# A helical minibinder against a Shewanella VOC family protein

A loop proline lay at the heart of the binding site on this target, a VOC family protein from Shewanella, with a hydrophobic helix patch and charged loops around it. All structures and binding effects described here were predicted by computation, not measured.

Target sequence: MKLNLLGLDHIVLLCADVGVMEHFYVEVLGCSVARRTESLLQLRAGTALIDLKPATFLPAQSRLDHFCLQYQPVAEQALLAHLDAHKVPRGEFESRFGAQGQGLSLYIQDPEGNRIELKPSSGA

Starting binder: DPFYERYQRRVKRNMERIYRDYLRQLRYYRERDRQGYGAAAQIRYLERRIESERRMYRRLFGNQ

In silico complex, binder last:
């Protein structure tokens, strides 16, 4: 038997303020709400989910340095202007290696300080 | 707008926490390097991260 992984199904982010986090992922990053329950908000990002889970105790430190989200290519200055209009902490585009190879990508932070890399999908 | 103010306060507080944590780590690795344990790569990484955090903060909040 050989296990064949097909991709990342979802991640779960522990949140101090789910409302603030929902706003960011929905209004700024364009996720949609896939499912809402009393204990969990699940957002859709392409083929995967980003789950926002309210937490009464948040770890002081995370072992996850960042995660990367692919986006449908847009002009780099348009993306930067969009992020700046929403007051998103962001760096500059730099060349980085990802699942589709080397290409320009951008680090940002969500409102609770999770580090996110935004990398346009390659047309190949 | 109270929601937007809450949003911005959270961003600012988290950026300040991240910056302080990077400074703490840089201090640790500089001391390790002085003691001969070798930490040049970690020091350069943290210096770049700290400068990046400073630029992001200045962009959002000015010279705070």

That proline, target Pro111, touched Tyr7, Arg10, Val11 and Asn14 on the binder's first helix, which also covered target Val20, His23 and Phe24. The second helix lay against the target loop from Lys87 to Glu92. Each variant was made from the best design so far and compared with it, and its replacements were kept only if it came out ahead.

## The patch around target Val20

The first variant, with methionine in place of Phe3, lysine in place of Arg6 and valine in place of Tyr7, ranked worse. Lysine preserved the salt bridge to target Asp17, but Met3 missed target Gly19, and the short Val7 fell short of target Phe24, probably leaving the patch underfilled.

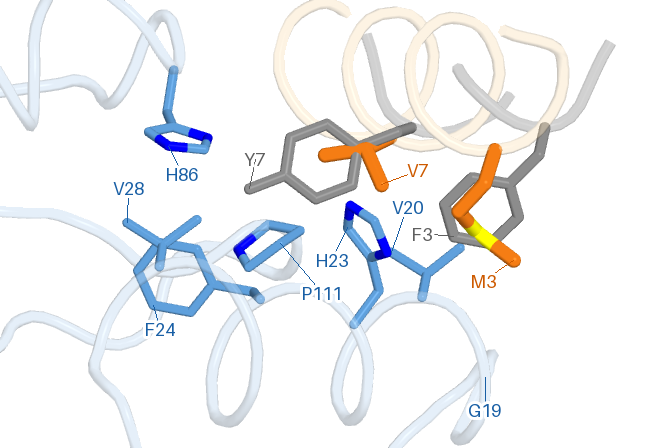
Valine in place of Tyr7 and methionine in place of Phe3 near target Val20, His23 and Phe24, with old side chains gray, new ones orange and target residues blue. In every panel, a dashed line is a polar contact in that particular model; the text follows the consensus of the predictions, so the two can differ.

Methionine in place of Phe3, valine in place of Arg10 and glutamine in place of Glu53 brought a predicted gain. Position 10 gave up target Asp17 and Glu112 to sit between Val20 and Pro111, nonpolar neighbors that plausibly suited valine. Gln53 kept the hydrogen bond to target Gln109, and binder Arg17 gained one to the target's Glu112 backbone. All three replacements were carried forward.

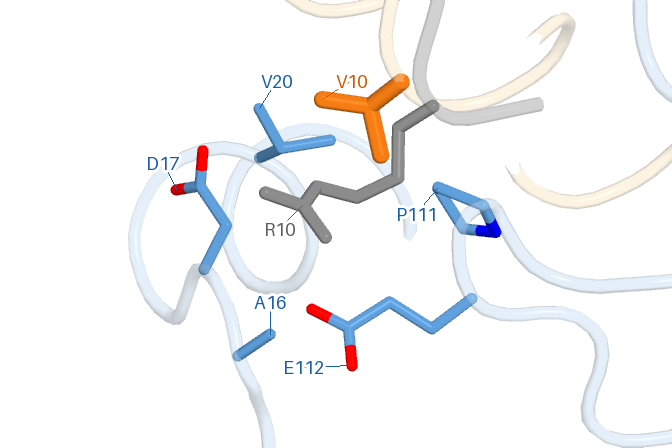
Valine in place of Arg10, beside target Asp17, Val20 and Pro111.

## The loops around target Pro89 and Pro111

Aspartate in place of Asn14, phenylalanine in place of Tyr22 and valine in place of Met56 ranked far worse. The binder could not be placed reliably, so the cause stayed uncertain. Previously, Asn14 had hydrogen-bonded to the target's Pro111 backbone, and Met56 had covered target Pro89 and Arg90.

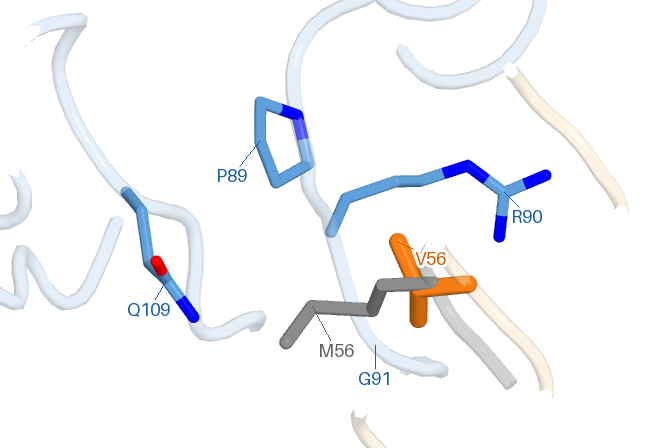
Valine in place of Met56, with target Pro89 and Arg90.

A large predicted loss followed glutamate in place of Tyr4, leucine in place of Met56 and glutamine in place of Arg59. Leu56 only grazed the loop, while neutral Gln59 lost arginine's salt bridge to target Glu92 and hydrogen bond to the Arg90 backbone. Binder Arg49 also lost its pairing with target Asp65.

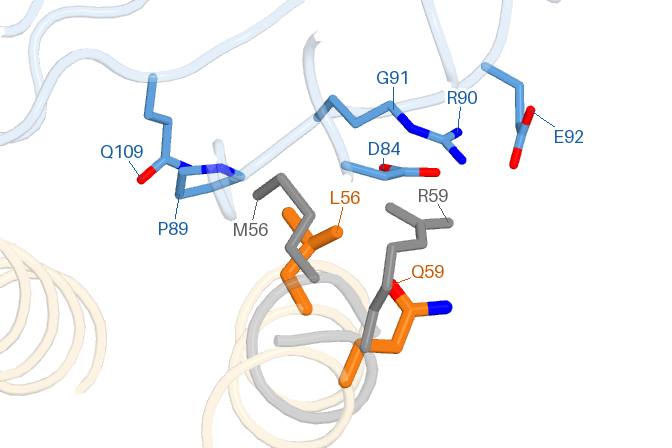
Leucine in place of Met56 and glutamine in place of Arg59, near target Pro89, Arg90 and Glu92.

With arginine in place of Val10, leucine in place of Met15 and phenylalanine in place of Leu60, the design came out behind in the prediction. Arg10 did not recover its bridge to target Asp17. Leu15 still met target Pro89, but the bulkier Phe60 no longer did.

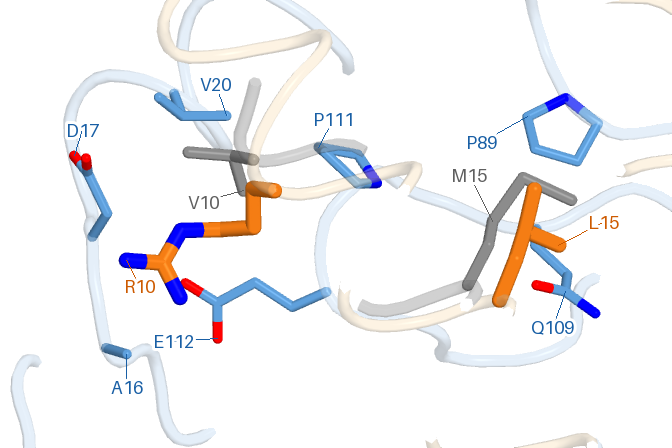
Arginine in place of Val10 and leucine in place of Met15, with target Val20, Pro89 and Pro111.

Arginine in place of Ile18, with glutamine in place of both Met56 and Leu60, was far inferior by the score. New hydrogen bonds reached target Gly113 and Gln109, yet position 56 left target Pro89 and position 60 left Val88. Polar bonds apparently could not repay the lost hydrophobic packing.

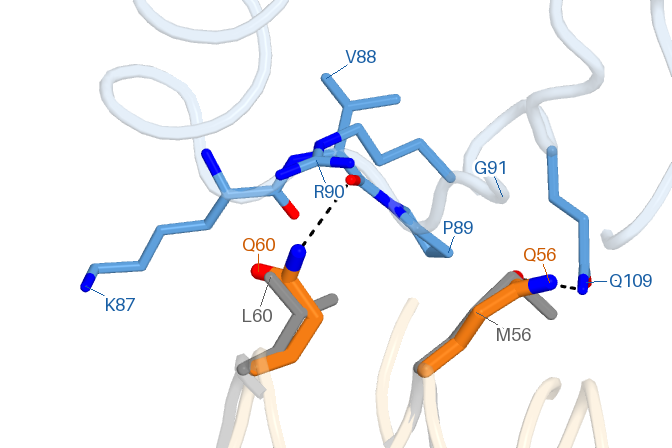
Glutamine in place of Met56 and Leu60, along target Val88, Pro89 and Gln109.

## The acidic rim and neighboring nonpolar surface

Glycine in place of Arg6, leucine in place of Arg24 and alanine in place of Gln25 ranked far worse. Positions 24 and 25 had contributed little contact, which cast suspicion on glycine. It removed the bridge to target Asp17 and the contact with Val20, and may have loosened the helix.

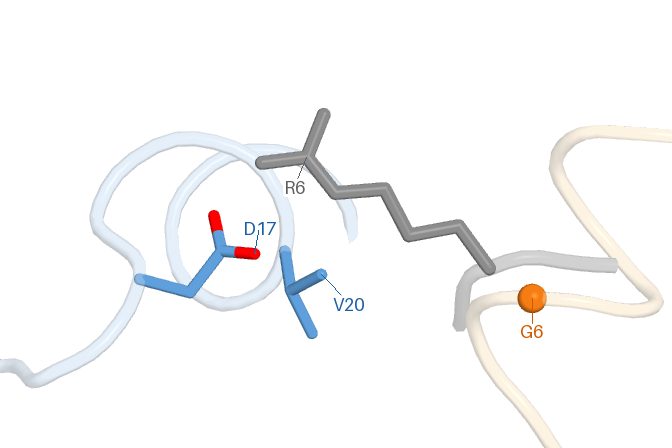
Glycine in place of Arg6, opposite target Asp17 and Val20.

The variant with threonine in place of Ile18, tyrosine in place of Arg49 and glutamate in place of Arg59 fell far behind in the prediction. Salt bridges to target Asp65 and Glu92 vanished, as did packing against Gly113. The acidic target Glu92 may also have repelled the new glutamate.

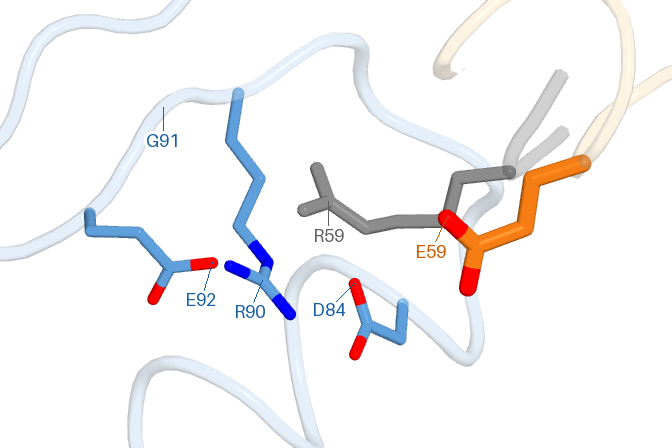
Glutamate in place of Arg59, near target Arg90 and Glu92.

Phenylalanine in place of Met3, asparagine in place of Val10 and glutamate in place of Gln53 gave a predicted loss. Positions 3 and 53 kept their partners, whereas Asn10 lost target Pro111, suggesting that a polar side chain fitted poorly there.

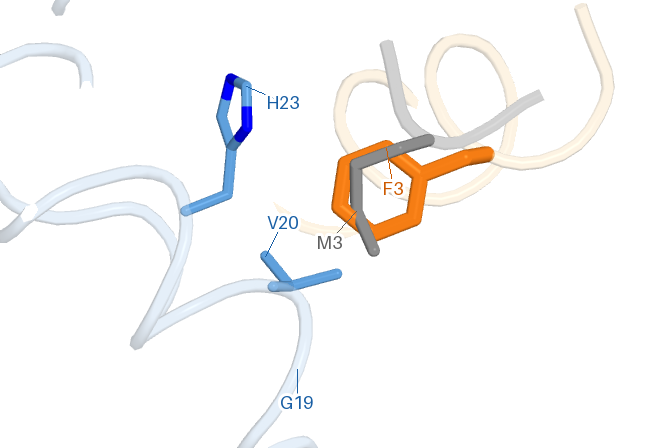
Phenylalanine in place of Met3, against target Val20 and His23.

Lysine in place of Arg6, leucine in place of Val10 and tyrosine in place of Met56 ranked worse. All retained their contacts, and Tyr56 added target Gly91. Apart from a broken bridge between binder Arg49 and target Asp65, the contacts offered little explanation.

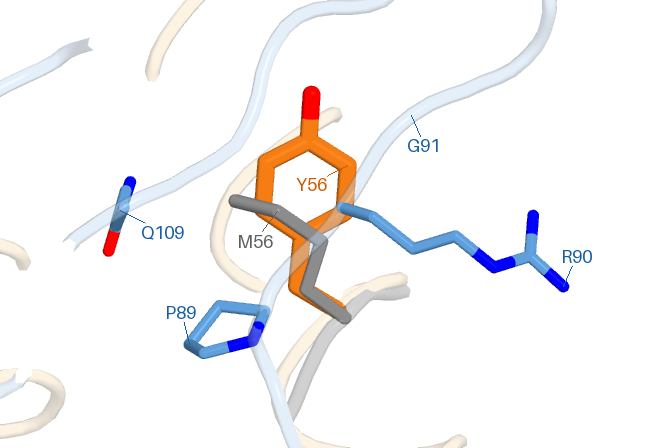
Tyrosine in place of Met56, with target Pro89, Arg90 and Gly91.

## Target Phe24 and the surrounding loops

Arginine in place of Tyr7, alanine in place of Val11 and asparagine in place of Arg59 produced a large predicted loss. No dependable binding arrangement emerged. Putting a charge where tyrosine had met target Phe24, while trimming the side chain over Pro89 and Pro111, may have undermined the nonpolar center.

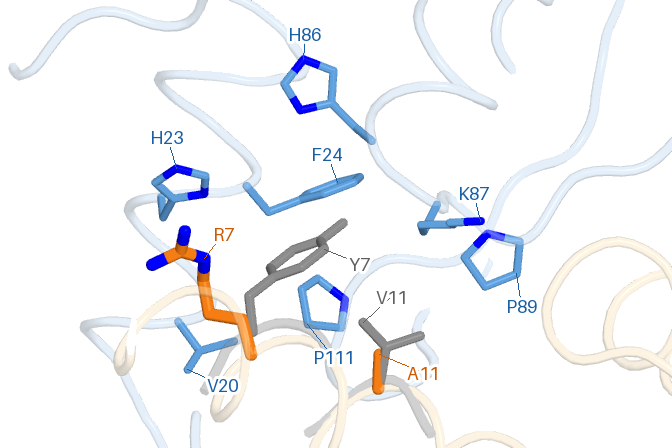
Arginine in place of Tyr7 and alanine in place of Val11, near target Phe24, Pro89 and Pro111.

Serine in place of Tyr7, aspartate in place of Gln8 and isoleucine in place of Gln25 proved inferior by the score. Asp8 formed a salt bridge with target Lys87, but the small Ser7 merely brushed target Val20, abandoning His23, Phe24 and Pro111. The lost packing probably outweighed the new charge pair.

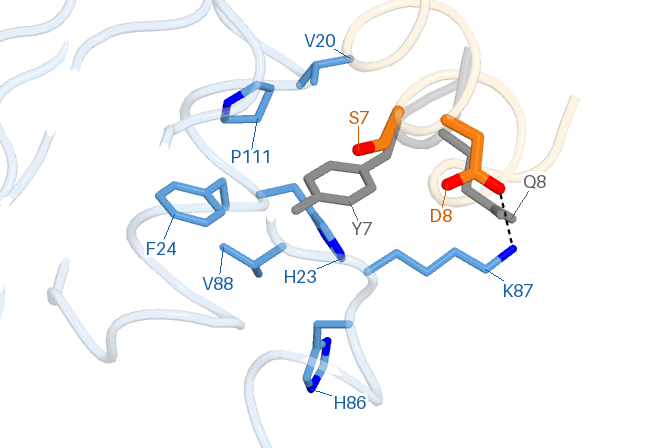
Serine in place of Tyr7 and aspartate in place of Gln8, with target Val20, Phe24 and Lys87.

A variant carrying histidine in place of Asn14, glutamate in place of Arg24 and leucine in place of Gln53 ranked worse. His14 stayed against target Glu112 without bonding to the Pro111 backbone, and leucine could not hydrogen-bond to target Gln109. Either loss could have mattered.

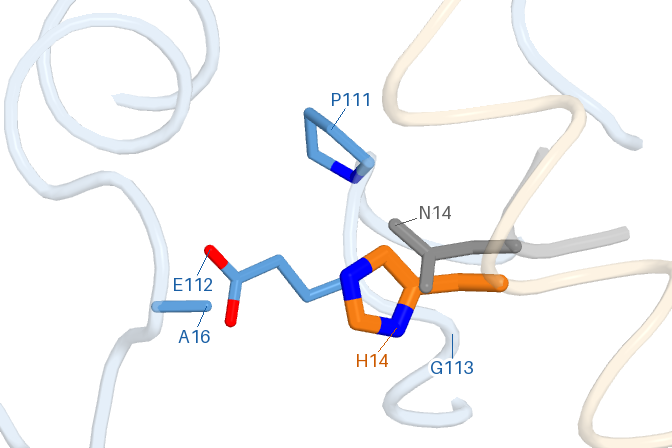
Histidine in place of Asn14, beside target Pro111 and Glu112.

Methionine in place of Gln8, alanine in place of Ile18 and tyrosine in place of Arg59 came out behind in the prediction. Met8 still rested on target Lys87, but Ala18 no longer reached target Gly113, and the uncharged Tyr59 surrendered target Arg90 and Glu92.

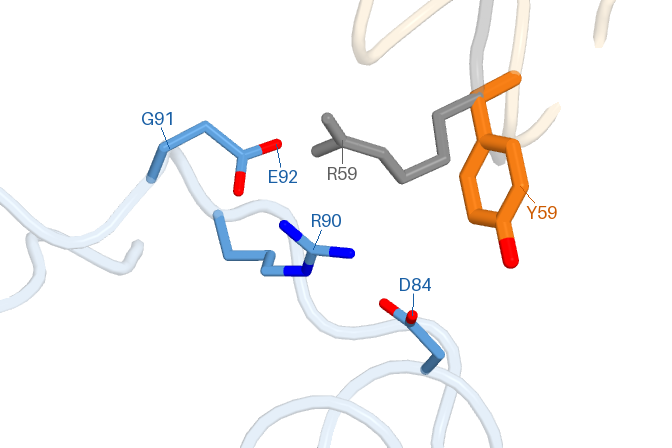
Tyrosine in place of Arg59, with target Asp84, Arg90 and Glu92.

Proline in place of Tyr4, methionine in place of Tyr7 and valine in place of Leu60 ranked better. Met7 kept target Val20, Phe24 and Pro111 while giving up His23 and a hydrogen bond to the His86 backbone. Val60 held target Lys87 and Pro89, Pro4 made no lasting contact, and binder Met56 gained target Gln109. Flexible methionine may have fitted the patch more easily, though no replacement was tested alone. This became the best design so far.

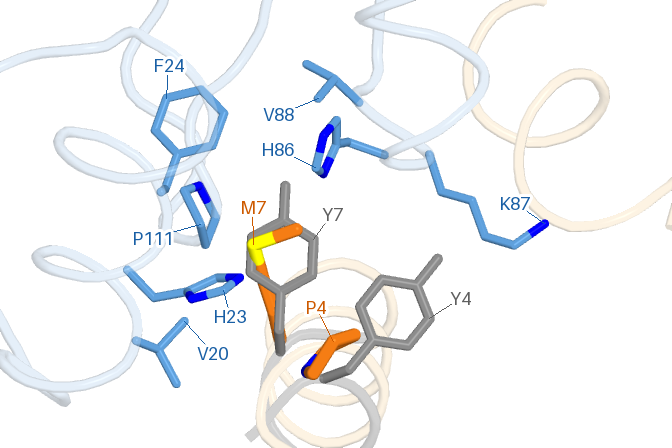
Methionine in place of Tyr7 and proline in place of Tyr4, near target Val20, Phe24, Lys87 and Pro111.

Proline in place of Met7, asparagine in place of Gln8 and leucine in place of Met56 led to a large predicted loss. The modelled complex was too uncertain to interpret. Proline this far into the helix may have distorted it, besides removing methionine's reach to target Phe24.

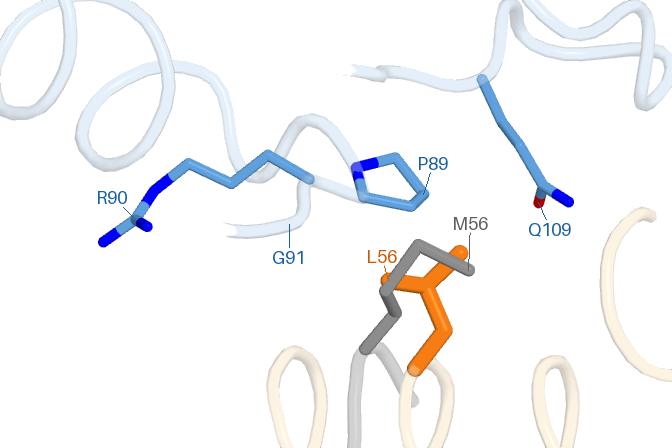
Leucine in place of Met56, with target Pro89, Arg90 and Gln109.

## The edges of the Pro111 and Arg90 loops

Valine in place of Arg6, tryptophan in place of Val10 and asparagine in place of Arg59 were inferior by the score. Tryptophan spread onto target Ala16, Asp17 and Glu112, but the arginines' bridges to target Asp17 and Glu92 disappeared. Broader contact seemingly did not compensate.

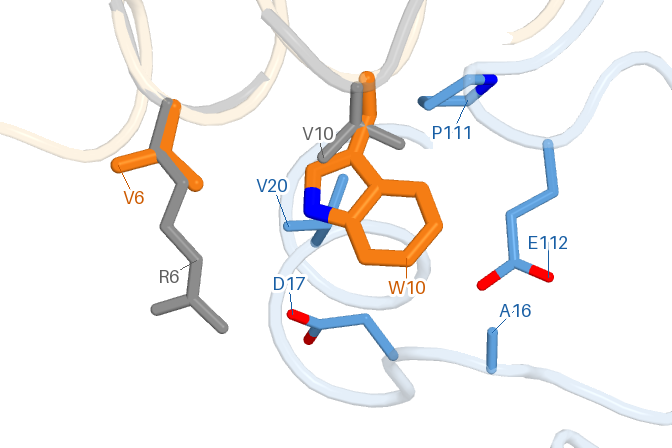
Tryptophan in place of Val10 and valine in place of Arg6, around target Asp17, Val20 and Pro111.

With tyrosine in place of Met7, isoleucine in place of Val10 and alanine in place of Val60, the design ranked far worse. Tyr7 regained target His23, but Ile10 lost target Pro111, and Ala60 lost target Pro89 despite a backbone hydrogen bond to Lys87. Since tyrosine had been tolerated earlier, poorer coverage of the prolines seemed the likelier cause.

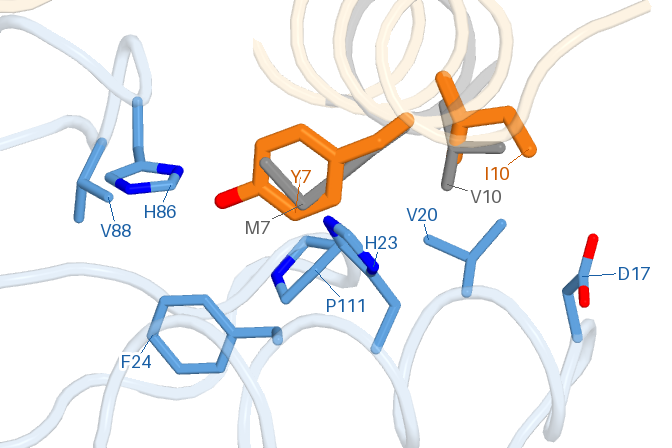
Tyrosine in place of Met7 and isoleucine in place of Val10, with target Val20, His23 and Pro111.

Threonine in place of Ile18, with serine in place of both Gln25 and Arg59, resulted in a predicted loss. Thr18 lost hold of target Gly113, while Ser59 only skimmed target Arg90 and lacked the length and charge to pair with Glu92.

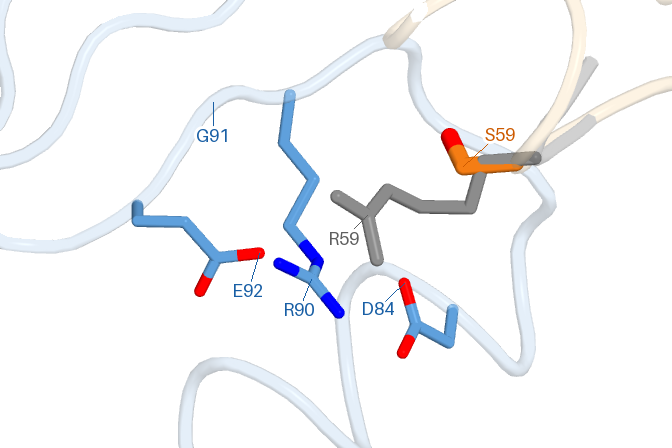
Serine in place of Arg59, near target Arg90 and Glu92.

## The whole interface

The best design overall carried Met3, Pro4, Met7, Val10, Gln53 and Val60. It ranked far better than the start, and its interface was predicted with confidence.

Final binder: DPMPERMQRVVKRNMERIYRDYLRQLRYYRERDRQGYGAAAQIRYLERRIESQRRMYRRVFGNQ

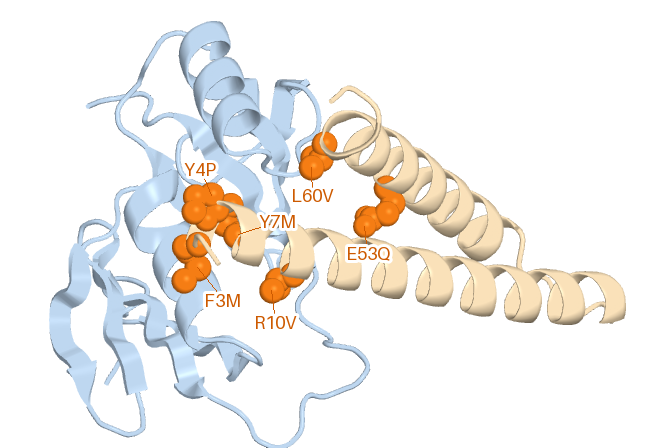
The final complex, with the target pale blue, the binder pale orange and side chains that differ from the start as orange spheres.

Because replacements came in groups, preferences at single positions remained inferences. The predictions favored a nonpolar center: methionine at binder position 7 reaching target Phe24, compact valine at 10 between target Val20 and Pro111, and binder Val11, Met15, Met56 and Val60 over target Pro89. Binder Met3 and Ile18 extended this packing.

Around that center, they favored arginines at 6, 49 and 59, paired with target Asp17, Asp65 and Glu92, and amides at 14 and 53, hydrogen-bonded to the target's Pro111 backbone and Gln109. They disfavored variants that removed those salt bridges, made the center polar, shortened position 7, or put glycine at 6 or proline at 7, even when new contacts formed elsewhere.